Substitutions in a nanobody against a RelE/ParE family toxin

Our target is a type II toxin-antitoxin system RelE/ParE family toxin from Endozoicomonas.

Target sequence: MKVRLSVAARDDYRKIATYLDEHCPAVTDRILDTLKFNLDRLQDHPMAGNKVGRYRKIQVVGTPYVMYYLLTTSELLVVRIFHEKQKR

Starting nanobody, numbered sequentially along the chain: EVQLVESGGGLVQAGGSLRLSCAASGRTPSLEYMGWFRQAPGKERTFVARIELEENRTYYADSVKGRFTISRDNAKNTVYLQMNSLKPEDTAIYYCAAHFITEDGTLSGYWGQGTQVTVSS

Here is the predicted structure of the unmutated complex.
């Protein structure tokens, strides 16, 4: 199954990287690598997230981040990446 | 695939300078982040510097601020690390890394093979 980030999720990813670089630059690459690893795992296990309406929600293991995604028959689309304590 | 190739490592006396290069080659999409990490013998790999390539914002580990400068060649997919006032504790294998998102939204990351920097007292 193909996994990709929506435009909004790409912006979320970039904002996470910028925030980490401004506050904790030593950890940025570890967090980004962990996001990649969890996306690769999700490609193999697309149903792993909990249903929340039409979305699925999954904790990014090893980080404080949560991904929201949609499933189709051929694609997994990450729609948002939020910090677990983030209120929107 | 993207390939990252480091060069410019070597042996230098304390107080000296070296310039490392990292060239990205292959079927490269737009790169977003490139950076340098180092690993001393028996220790974990640690962050040295990163450049965000859209706006050329730079970030450094505290241990190298004021001594090292990360930069890019505007005409090339190449990033440099100018290392001045080198100390024996800077001795390590220096790795280049890149992170990017392809035009179709796929997240990718690559690491180079590393180049040795040895600073003698």
């Amino acid at each position: 199954m193909k996994v990709r980030l929506s435009v909004a999720a790409r912006d979320d990813y970039r904002k996470i990287a910028t925030y980490l670089d401004e506050h904790c630059p030593a950890v940025t690459d570890r967090i980004l690598d962990t996001l990649k690893f969890n996306l690769d795992r999700l490609q193999d296990h697309p149903m792993a997230g909990n249903k929340v309406g039409r979305y699925r929600k999954i904790q990014v293991v090893g980080t404080p981040y949560v991904m929201y995604y949609l499933l189709t028959t051929s694609e997994l689309l990450v729609v948002r990446i939020f910090h677990e304590k983030q209120k929107r | 695939e993207v390939q990252l190739v480091e060069s410019g490592g070597g042996l230098v006396q304390a107080g000296g300078s070296l310039r490392l290069s990292c060239a990205a080659s292959g079927r490269t999409p737009s790169l977003e982040y490139m950076g340098w990490f180092r690993q001393a013998p028996g220790k974990e790999r640690t962050f040295v510097a990163r450049i965000e390539l859209e706006e050329n914002r730079t970030y450094y580990a505290d241990s190298v601020k004021g001594r090292f400068t990360i930069s890019r060649d505007n005409a090339k997919n190449t990033v440099y690390l100018q290392m001045n006032s080198l100390k024996p504790e800077d001795t390590a294998i220096y790795y280049c890394a890149a992170h990017f998102i392809t035009e179709d939204g796929t997240l990718s990351g690559y690491w180079g093979q590393g180049t040795q920097v040895t600073v003698s007292s």

Every structure here is computed, and the effect of each substitution is inferred from those predictions rather than measured.

1. We begin with Arg50Val and Ile101Thr. In the binder's CDR2, Arg50 forms salt bridges with target Asp21 and Asp29 and hydrogen bonds to Thr28 and the Pro25 backbone. In CDR3, Ile101 rests against target Arg10 and Tyr13. This mutant is dropped, as it is predicted to bind much worse. It has no reliable placement on the target. Valine cannot pair with carboxylates and threonine offers less nonpolar surface, so either loss could matter.

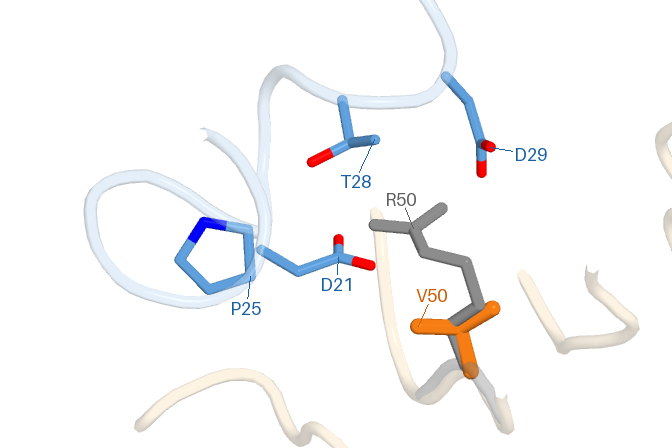
Arg50Val overlaid on the earlier pose near Asp21, Pro25, Thr28 and Asp29, with the old side chain gray, the new one orange and target residues blue. The close-ups each come from a single predicted structure, whose polar contacts are dashed; the text follows the consensus of the predictions, so the two can differ.

2. Next is Ser108Gly, at a CDR3 position that only grazes target Lys36. The prediction classes it as strongly affinity-enhancing, and it becomes the parent sequence. Glycine still just brushes Lys36, but binder Tyr33 now reaches target Leu32, and binder Leu107 reaches target Leu5. Glycine's backbone freedom may let the loop seat its hydrophobic neighbor better.

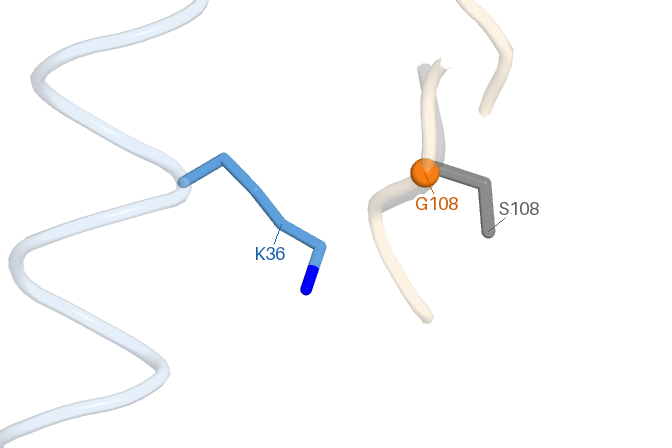
Ser108Gly beside target Lys36.

3. Now we combine Arg50Pro, His99Arg, Thr102Pro and Glu103Met. Arg50 holds its acidic partners, while CDR3's His99 lies against target Asp29 and Leu32 and hydrogen bonds to Asp33. Thr102 skims target Arg10, to which the Glu103 backbone hydrogen bonds. With these substitutions, binding is expected to fall steeply. No dependable complex emerges. Losing Arg50 and constraining the backbone with prolines are plausible causes, though we cannot separate them.

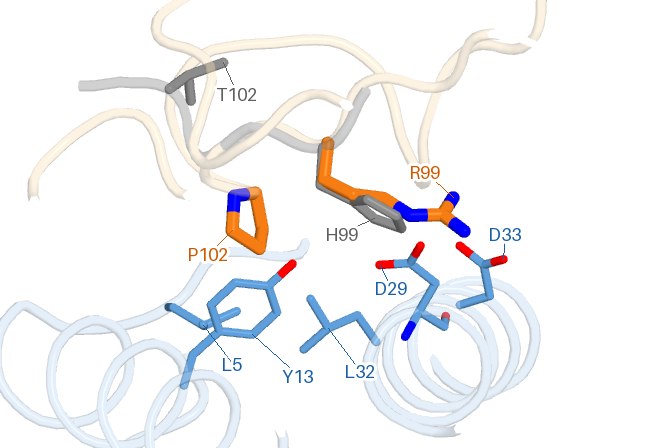
His99Arg and Thr102Pro overlaid on the earlier pose near target Leu5, Tyr13, Asp29, Leu32 and Asp33.

4. Phe100Thr and Glu103Ser both lie in CDR3, where Phe100 has no lasting target contact and Glu103 meets target Arg10 through its backbone. The modeled complex suggests tighter binding, so both enter the parent sequence. Thr100 grazes target Tyr13, and Ser103 keeps the backbone bond. Binder Leu107 adds target Leu35 and Trp111 bonds to target Asp33, while Asp104 loses its salt bridge with target Lys2. Smaller side chains may help the loop settle.

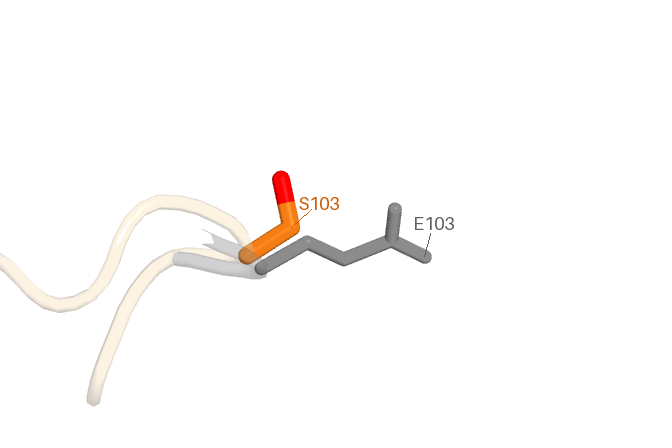
Glu103Ser, with no target residue near enough to draw.

5. Consider Gly105Met. This CDR3 glycine makes a backbone-to-backbone hydrogen bond with Leu5 in a target strand. We discard the mutant, whose predicted binding is far weaker. Its position on the target is uncertain. A close backbone approach may leave little room for a side chain, or may require a conformation that glycine adopts most easily.

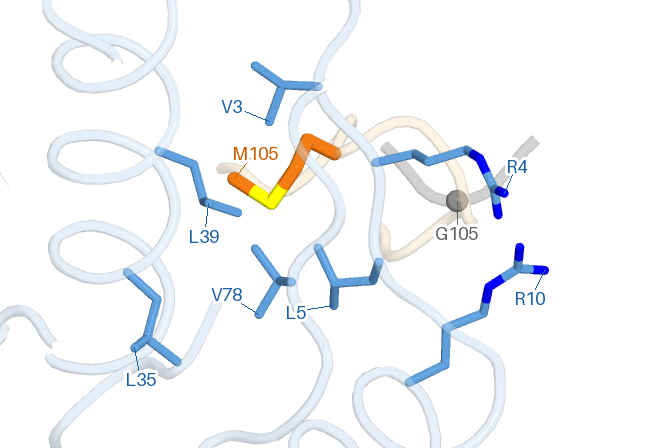
Gly105Met overlaid on the earlier pose near target Val3, Arg4, Leu5, Arg10 and Leu39.

6. Here Thr100Leu accompanies Gly105Asp, replacing the binder residues that brush target Tyr13 and pair with the Leu5 backbone. The computed classification is affinity-reducing. Leu100 still only brushes Tyr13. Asp105 keeps the backbone bond and adds a salt bridge with target Arg10, but binder Ser103 loses its bond to that arginine. The new charge pair may come at the expense of loop geometry, although Leu100 could also contribute.

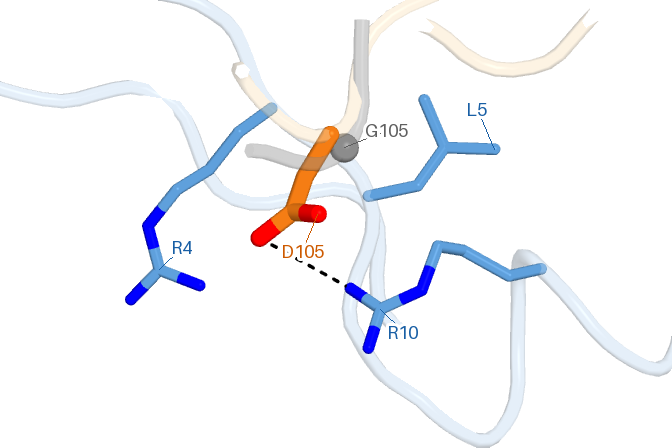
Gly105Asp with target Arg4, Leu5 and Arg10.

7. We turn to Glu52Tyr with His99Arg. In CDR2, Glu52 has no persistent partner, while His99 hydrogen bonds to target Asp29 and Asp33 and touches Leu32. If we apply both, predicted binding stays about level, and the parent sequence stands. Tyr52 lies against target Ala17 and hydrogen bonds to Asp21. Arg99 forms salt bridges with Asp29 and Asp33. Losses elsewhere, including binder Tyr33's contact with Ala17, may offset these additions.

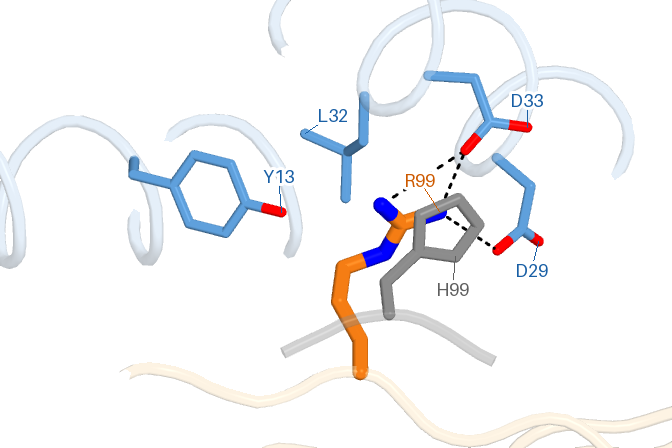
His99Arg with target Tyr13, Asp29, Leu32 and Asp33.

8. Now take Glu52Tyr alone, again replacing a glutamate without a steady partner. The model suggests that it loosens binding greatly. Tyr52 engages target Ala17 and Asp21, but binder Tyr33 loses Ala17 and His99 loses target Asp29. The new ring may displace its neighbors. Since the previous mutant differs only by Arg99, we can infer that the longer, charged side chain compensates when Tyr52 is present.

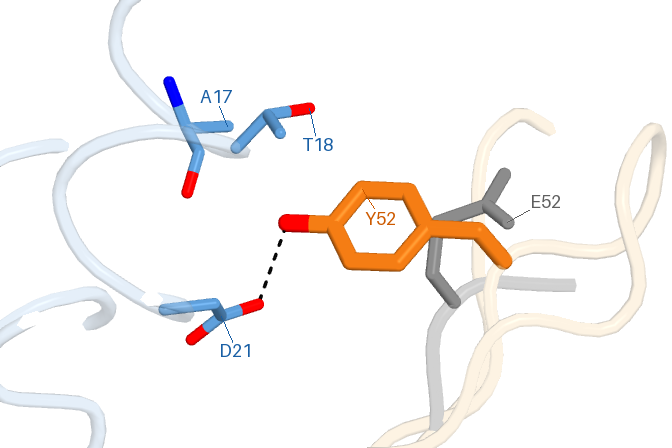
Glu52Tyr with target Ala17, Thr18 and Asp21.

9. Tyr33Lys and Thr100Arg replace a CDR1 ring resting on target Ala17 and a threonine skimming target Tyr13. This mutant is set aside, with much poorer predicted binding. Lys33 forms a salt bridge with target Asp21, and Arg100 finds no stable partner. Binder Leu107 loses target Leu35, and Trp111 loses target Asp33. A charge pair may be a poor exchange for aromatic packing here.

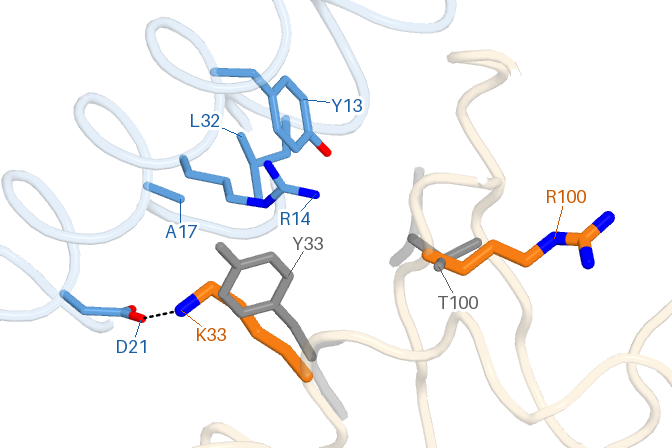
Tyr33Lys and Thr100Arg with target Tyr13, Arg14, Ala17, Asp21 and Leu32.

10. This mutant carries Arg57Asn, Ile101Asn, Gly105Arg and Leu107Ile. CDR2's Arg57 grazes target Thr18, Ile101 contacts Arg10, Tyr13 and Arg14, and Gly105 bonds to Leu5. Leu107 nestles among target Leu5, Tyr13, Leu35, Lys36 and Leu39. The prediction is strongly affinity-reducing, with no trustworthy binding arrangement. Altering nonpolar packing and the glycine together probably disrupts CDR3, but no single substitution can be blamed.

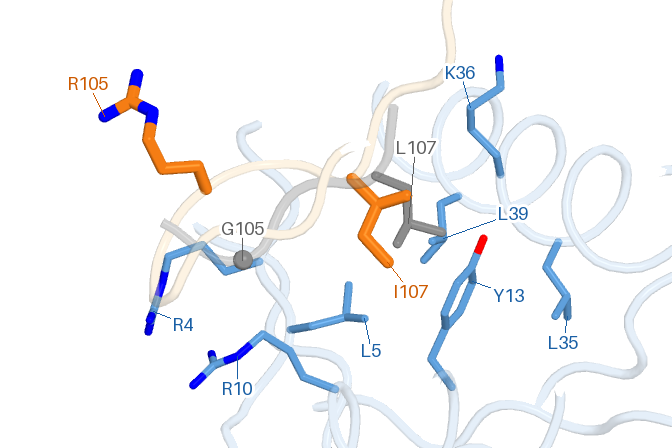
Leu107Ile and Gly105Arg with target Leu5, Arg10, Tyr13, Leu35, Lys36 and Leu39.

11. Tyr33Phe removes just the hydroxyl from the binder ring that sits on target Ala17. With this substitution, binding is predicted to go down. Phe33 keeps Ala17 and adds Leu32, yet binder His99 loses its bond to target Asp33, and Ile101 and Leu107 lose some packing. The hydroxyl has no steady target bond in the parent sequence, so its role may be indirect, perhaps in positioning CDR3.

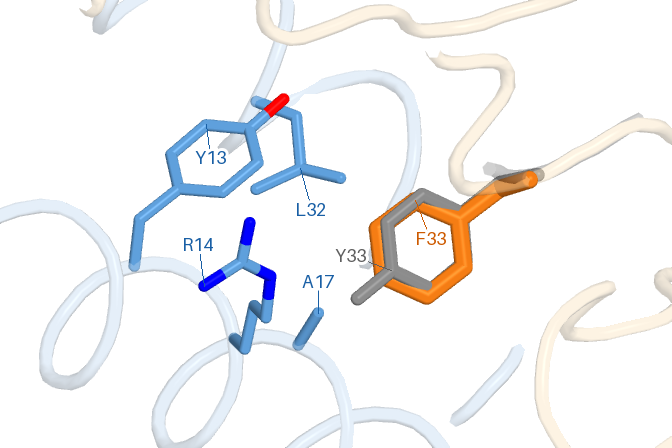
Tyr33Phe with target Tyr13, Arg14, Ala17 and Leu32.

12. Next come Tyr59Lys and Thr100Ile. In CDR2, Tyr59 lies against target Asp21 and Pro25, while Thr100 lightly touches Tyr13. The modeled complex points to much looser binding. Lys59 keeps those neighbors and bonds to the Asp21 backbone, but forms no salt bridge, and Ile100 has no lasting contact. Binder His99 and Trp111 both lose their bonds to target Asp33. Either substitution might unsettle the fit.

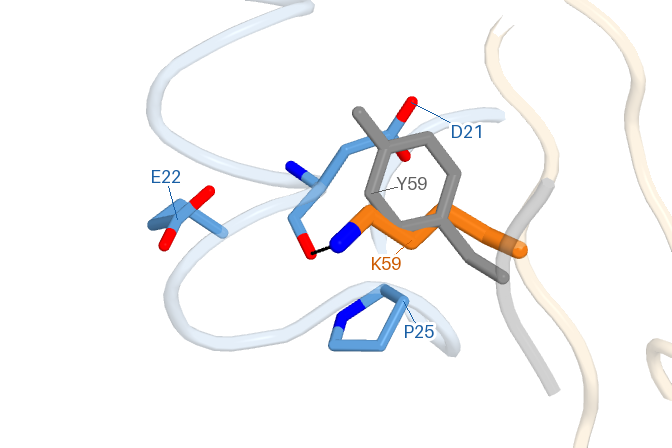
Tyr59Lys with target Asp21, Glu22 and Pro25.

13. Tyr33Arg and Thr100Phe again change the binder positions beside target Ala17 and Tyr13. We leave this mutant behind, since it is expected to bind worse. Arg33 pairs with target Asp21, Phe100 makes no consistent contact, and binder Leu107 loses target Leu35 and Lys36. As with lysine, the salt bridge may not replace the ring, though this mutant also undoes part of an earlier gain by restoring Phe100.

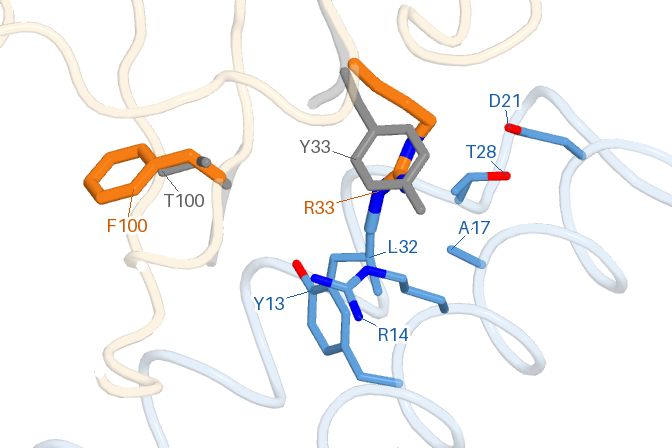
Tyr33Arg and Thr100Phe with target Tyr13, Arg14, Ala17, Asp21 and Leu32.

14. Now we have Arg50Ser, Arg57His, Tyr59Phe and Ile101Val. Arg50 bridges target Asp21 and Asp29, Arg57 brushes Thr18, Tyr59 covers Asp21 and Pro25, and Ile101 meets Arg10, Tyr13 and Arg14. Computationally, the combination is sharply affinity-reducing. No convincing complex forms. Removing the positive charge between the aspartates is a likely contributor, consistent with the other Arg50 mutants, though all carry additional substitutions.

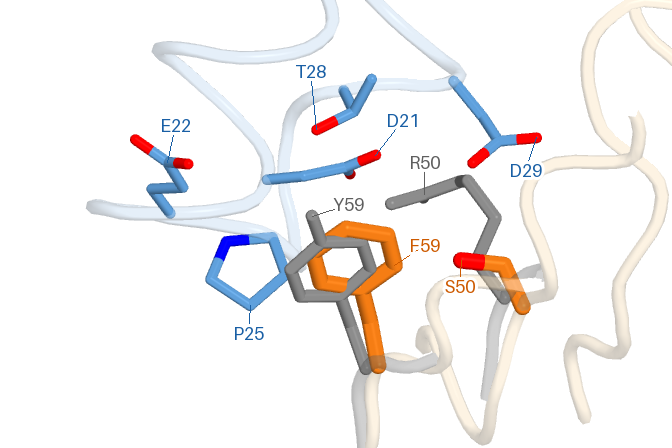
Tyr59Phe and Arg50Ser overlaid on the earlier pose near target Asp21, Glu22, Pro25, Thr28 and Asp29.

15. Here Glu52Tyr and His99Arg are joined by Glu54Ser and Gly109Lys. Neither CDR2 glutamate has a steady partner, His99 bonds to target Asp29 and Asp33, and CDR3's Gly109 skims Lys36. With this set, predicted binding goes up, and it becomes the parent sequence. Tyr52 engages target Ala17 and Asp21, Arg99 bridges Asp29 and Asp33, and Lys109 also pairs with Asp33. Binder Arg57 bonds to target Thr18, and Asp104 regains Lys2. Ser54 makes no lasting contact. Because Tyr52 with Arg99 was neutral, the gain appears to need Ser54, Lys109 or both, perhaps through a better charge match to this acidic surface.

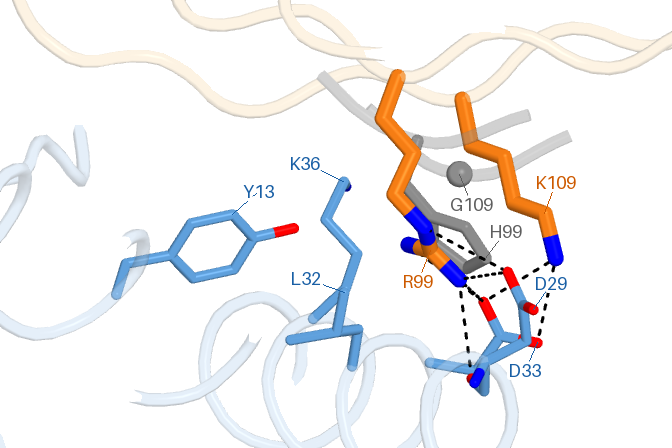
His99Arg and Gly109Lys with target Tyr13, Asp29, Leu32, Asp33 and Lys36.

16. Consider Glu32Tyr, Arg57Val, Gly105Asn and Leu107Thr. CDR1's Glu32 forms a salt bridge with target Arg14, Arg57 bonds to Thr18, Gly105 pairs with Leu5, and Leu107 contacts Leu5, Tyr13 and Leu39. The model suggests a large loss of binding. Tyr32 lies along target Tyr13, Arg14 and Ala17, while Val57 disengages. Asn105 bonds to target Lys36 and Asp40, and the Thr107 backbone to Lys36. CDR3 seems to shift, with new polar contacts failing to repay the lost leucine packing and salt bridge.

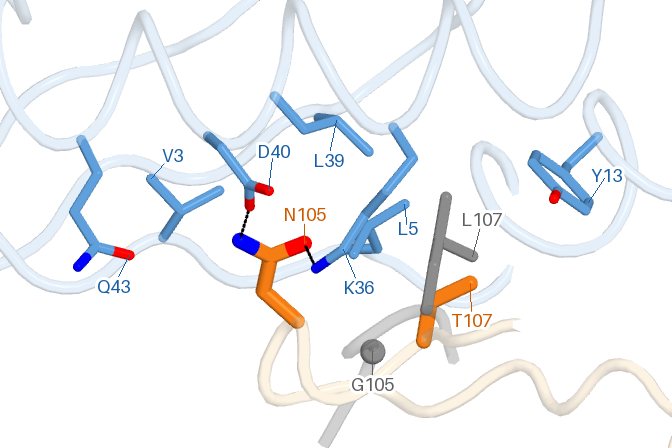
Gly105Asn and Leu107Thr, with the old binder overlaid on the new pose, near target Val3, Leu5, Tyr13, Lys36, Leu39 and Asp40.

17. Glu32Ala and Arg99Pro replace the binder's salt-bridge partners for target Arg14 and for Asp29 and Asp33. This mutant is dropped, its predicted binding far poorer. It cannot be placed reliably on the target. Both substitutions remove complementary charges, and proline may also distort the base of CDR3.

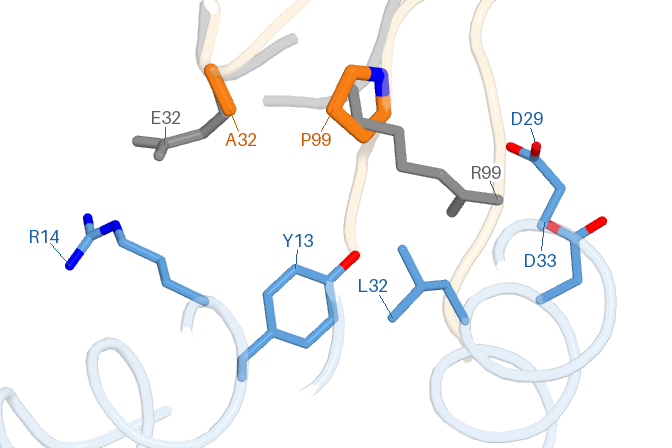
Arg99Pro and Glu32Ala overlaid on the earlier pose near target Tyr13, Arg14, Asp29, Leu32 and Asp33.

18. Tyr33Asn and Gly105Ile change the ring that now touches target Ala17 and Leu32, and the glycine bonded to Leu5. The predicted classification is affinity-reducing. Neither new residue holds a steady contact, and binder Arg50 loses some packing, although Tyr59 gains a bond to target Glu22. Asparagine may be too small to replace the ring, and branched isoleucine may hinder the backbone pairing.

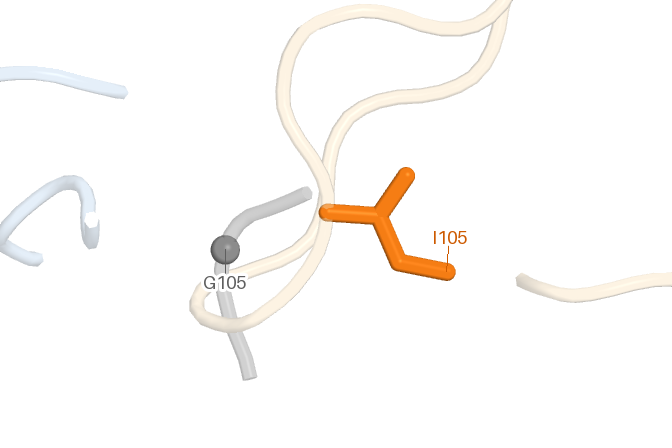
Gly105Ile, with the old binder overlaid on the new pose and no target residue near enough to draw.

19. We pair Gly105Arg with Thr106Met. Gly105 bonds to the target's Leu5 backbone, and its CDR3 neighbor Thr106 grazes Lys2 and Val3. If both are applied, binding is expected to drop substantially. Arg105 has no stable partner, Met106 settles against target Val3, Leu5 and Leu39, and binder Ser103 takes over the Leu5 bond. Binder Tyr52 loses target Ala17. The loop appears to slip along the strand, which may disturb the wider interface.

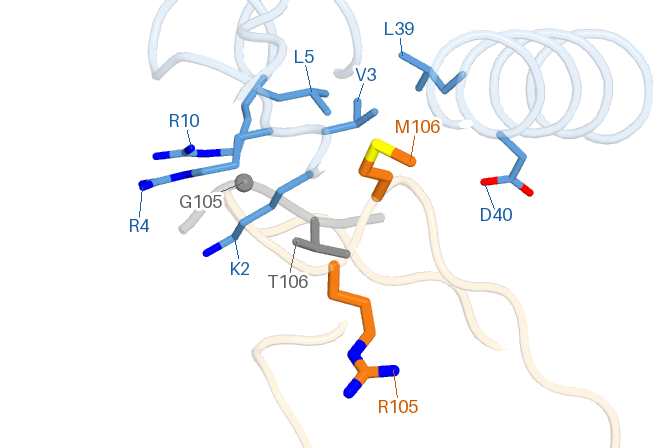
Thr106Met and Gly105Arg with target Lys2, Val3, Arg4, Leu5, Arg10 and Leu39.

The best design overall is mutant 15, which carries Glu52Tyr, Glu54Ser, His99Arg, Phe100Thr, Glu103Ser, Ser108Gly and Gly109Lys. Its interface is confidently modeled, and it is predicted to bind far better than the starting nanobody.

Its sequence is: EVQLVESGGGLVQAGGSLRLSCAASGRTPSLEYMGWFRQAPGKERTFVARIYLSENRTYYADSVKGRFTISRDNAKNTVYLQMNSLKPEDTAIYYCAARTITSDGTLGKYWGQGTQVTVSS

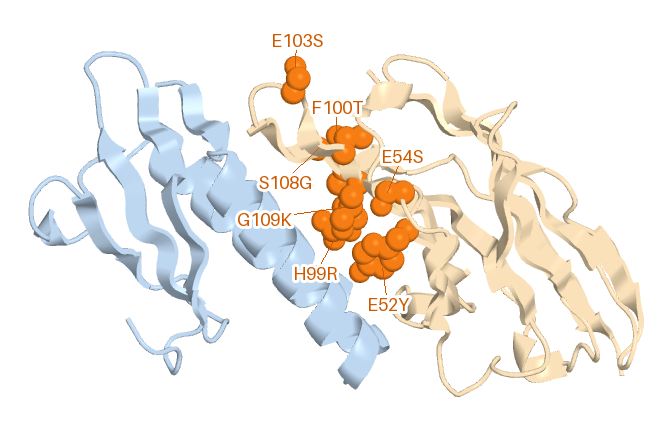
The whole final complex, with the target pale blue, the binder pale orange and side chains that differ from the start as orange spheres.

So what does this target want? The predictions favor positive side chains facing its acidic helical surface: binder Arg50 between target Asp21 and Asp29, Arg99 between Asp29 and Asp33, and Lys109 beside Asp33. Binder Glu32 and Asp104 supply the opposite charge for target Arg14 and Lys2.

They also favor nonpolar packing, with binder Ile101 against target Arg10, Tyr13 and Arg14, and Leu107 against Leu5, Tyr13 and Leu39. Binder Tyr33 covers target Ala17 and Leu32, and even phenylalanine falls short there. Tyr59 rests on target Asp21 and Glu22, while framework Phe37 and Phe47 meet target Asp29, Pro25 and Ala26. Tyr52 is favored only in combination, with Arg99 present.

Within CDR3, the predictions favor glycine at 105 for backbone pairing with target Leu5, glycine at 108, and the small polar pair Thr100 and Ser103. They argue against side chains at 105, against replacing Tyr33, and against combinations that strip away the central arginines or introduce prolines. A new salt bridge or hydrogen bond is no guarantee of better predicted binding when it costs contacts the binder already has.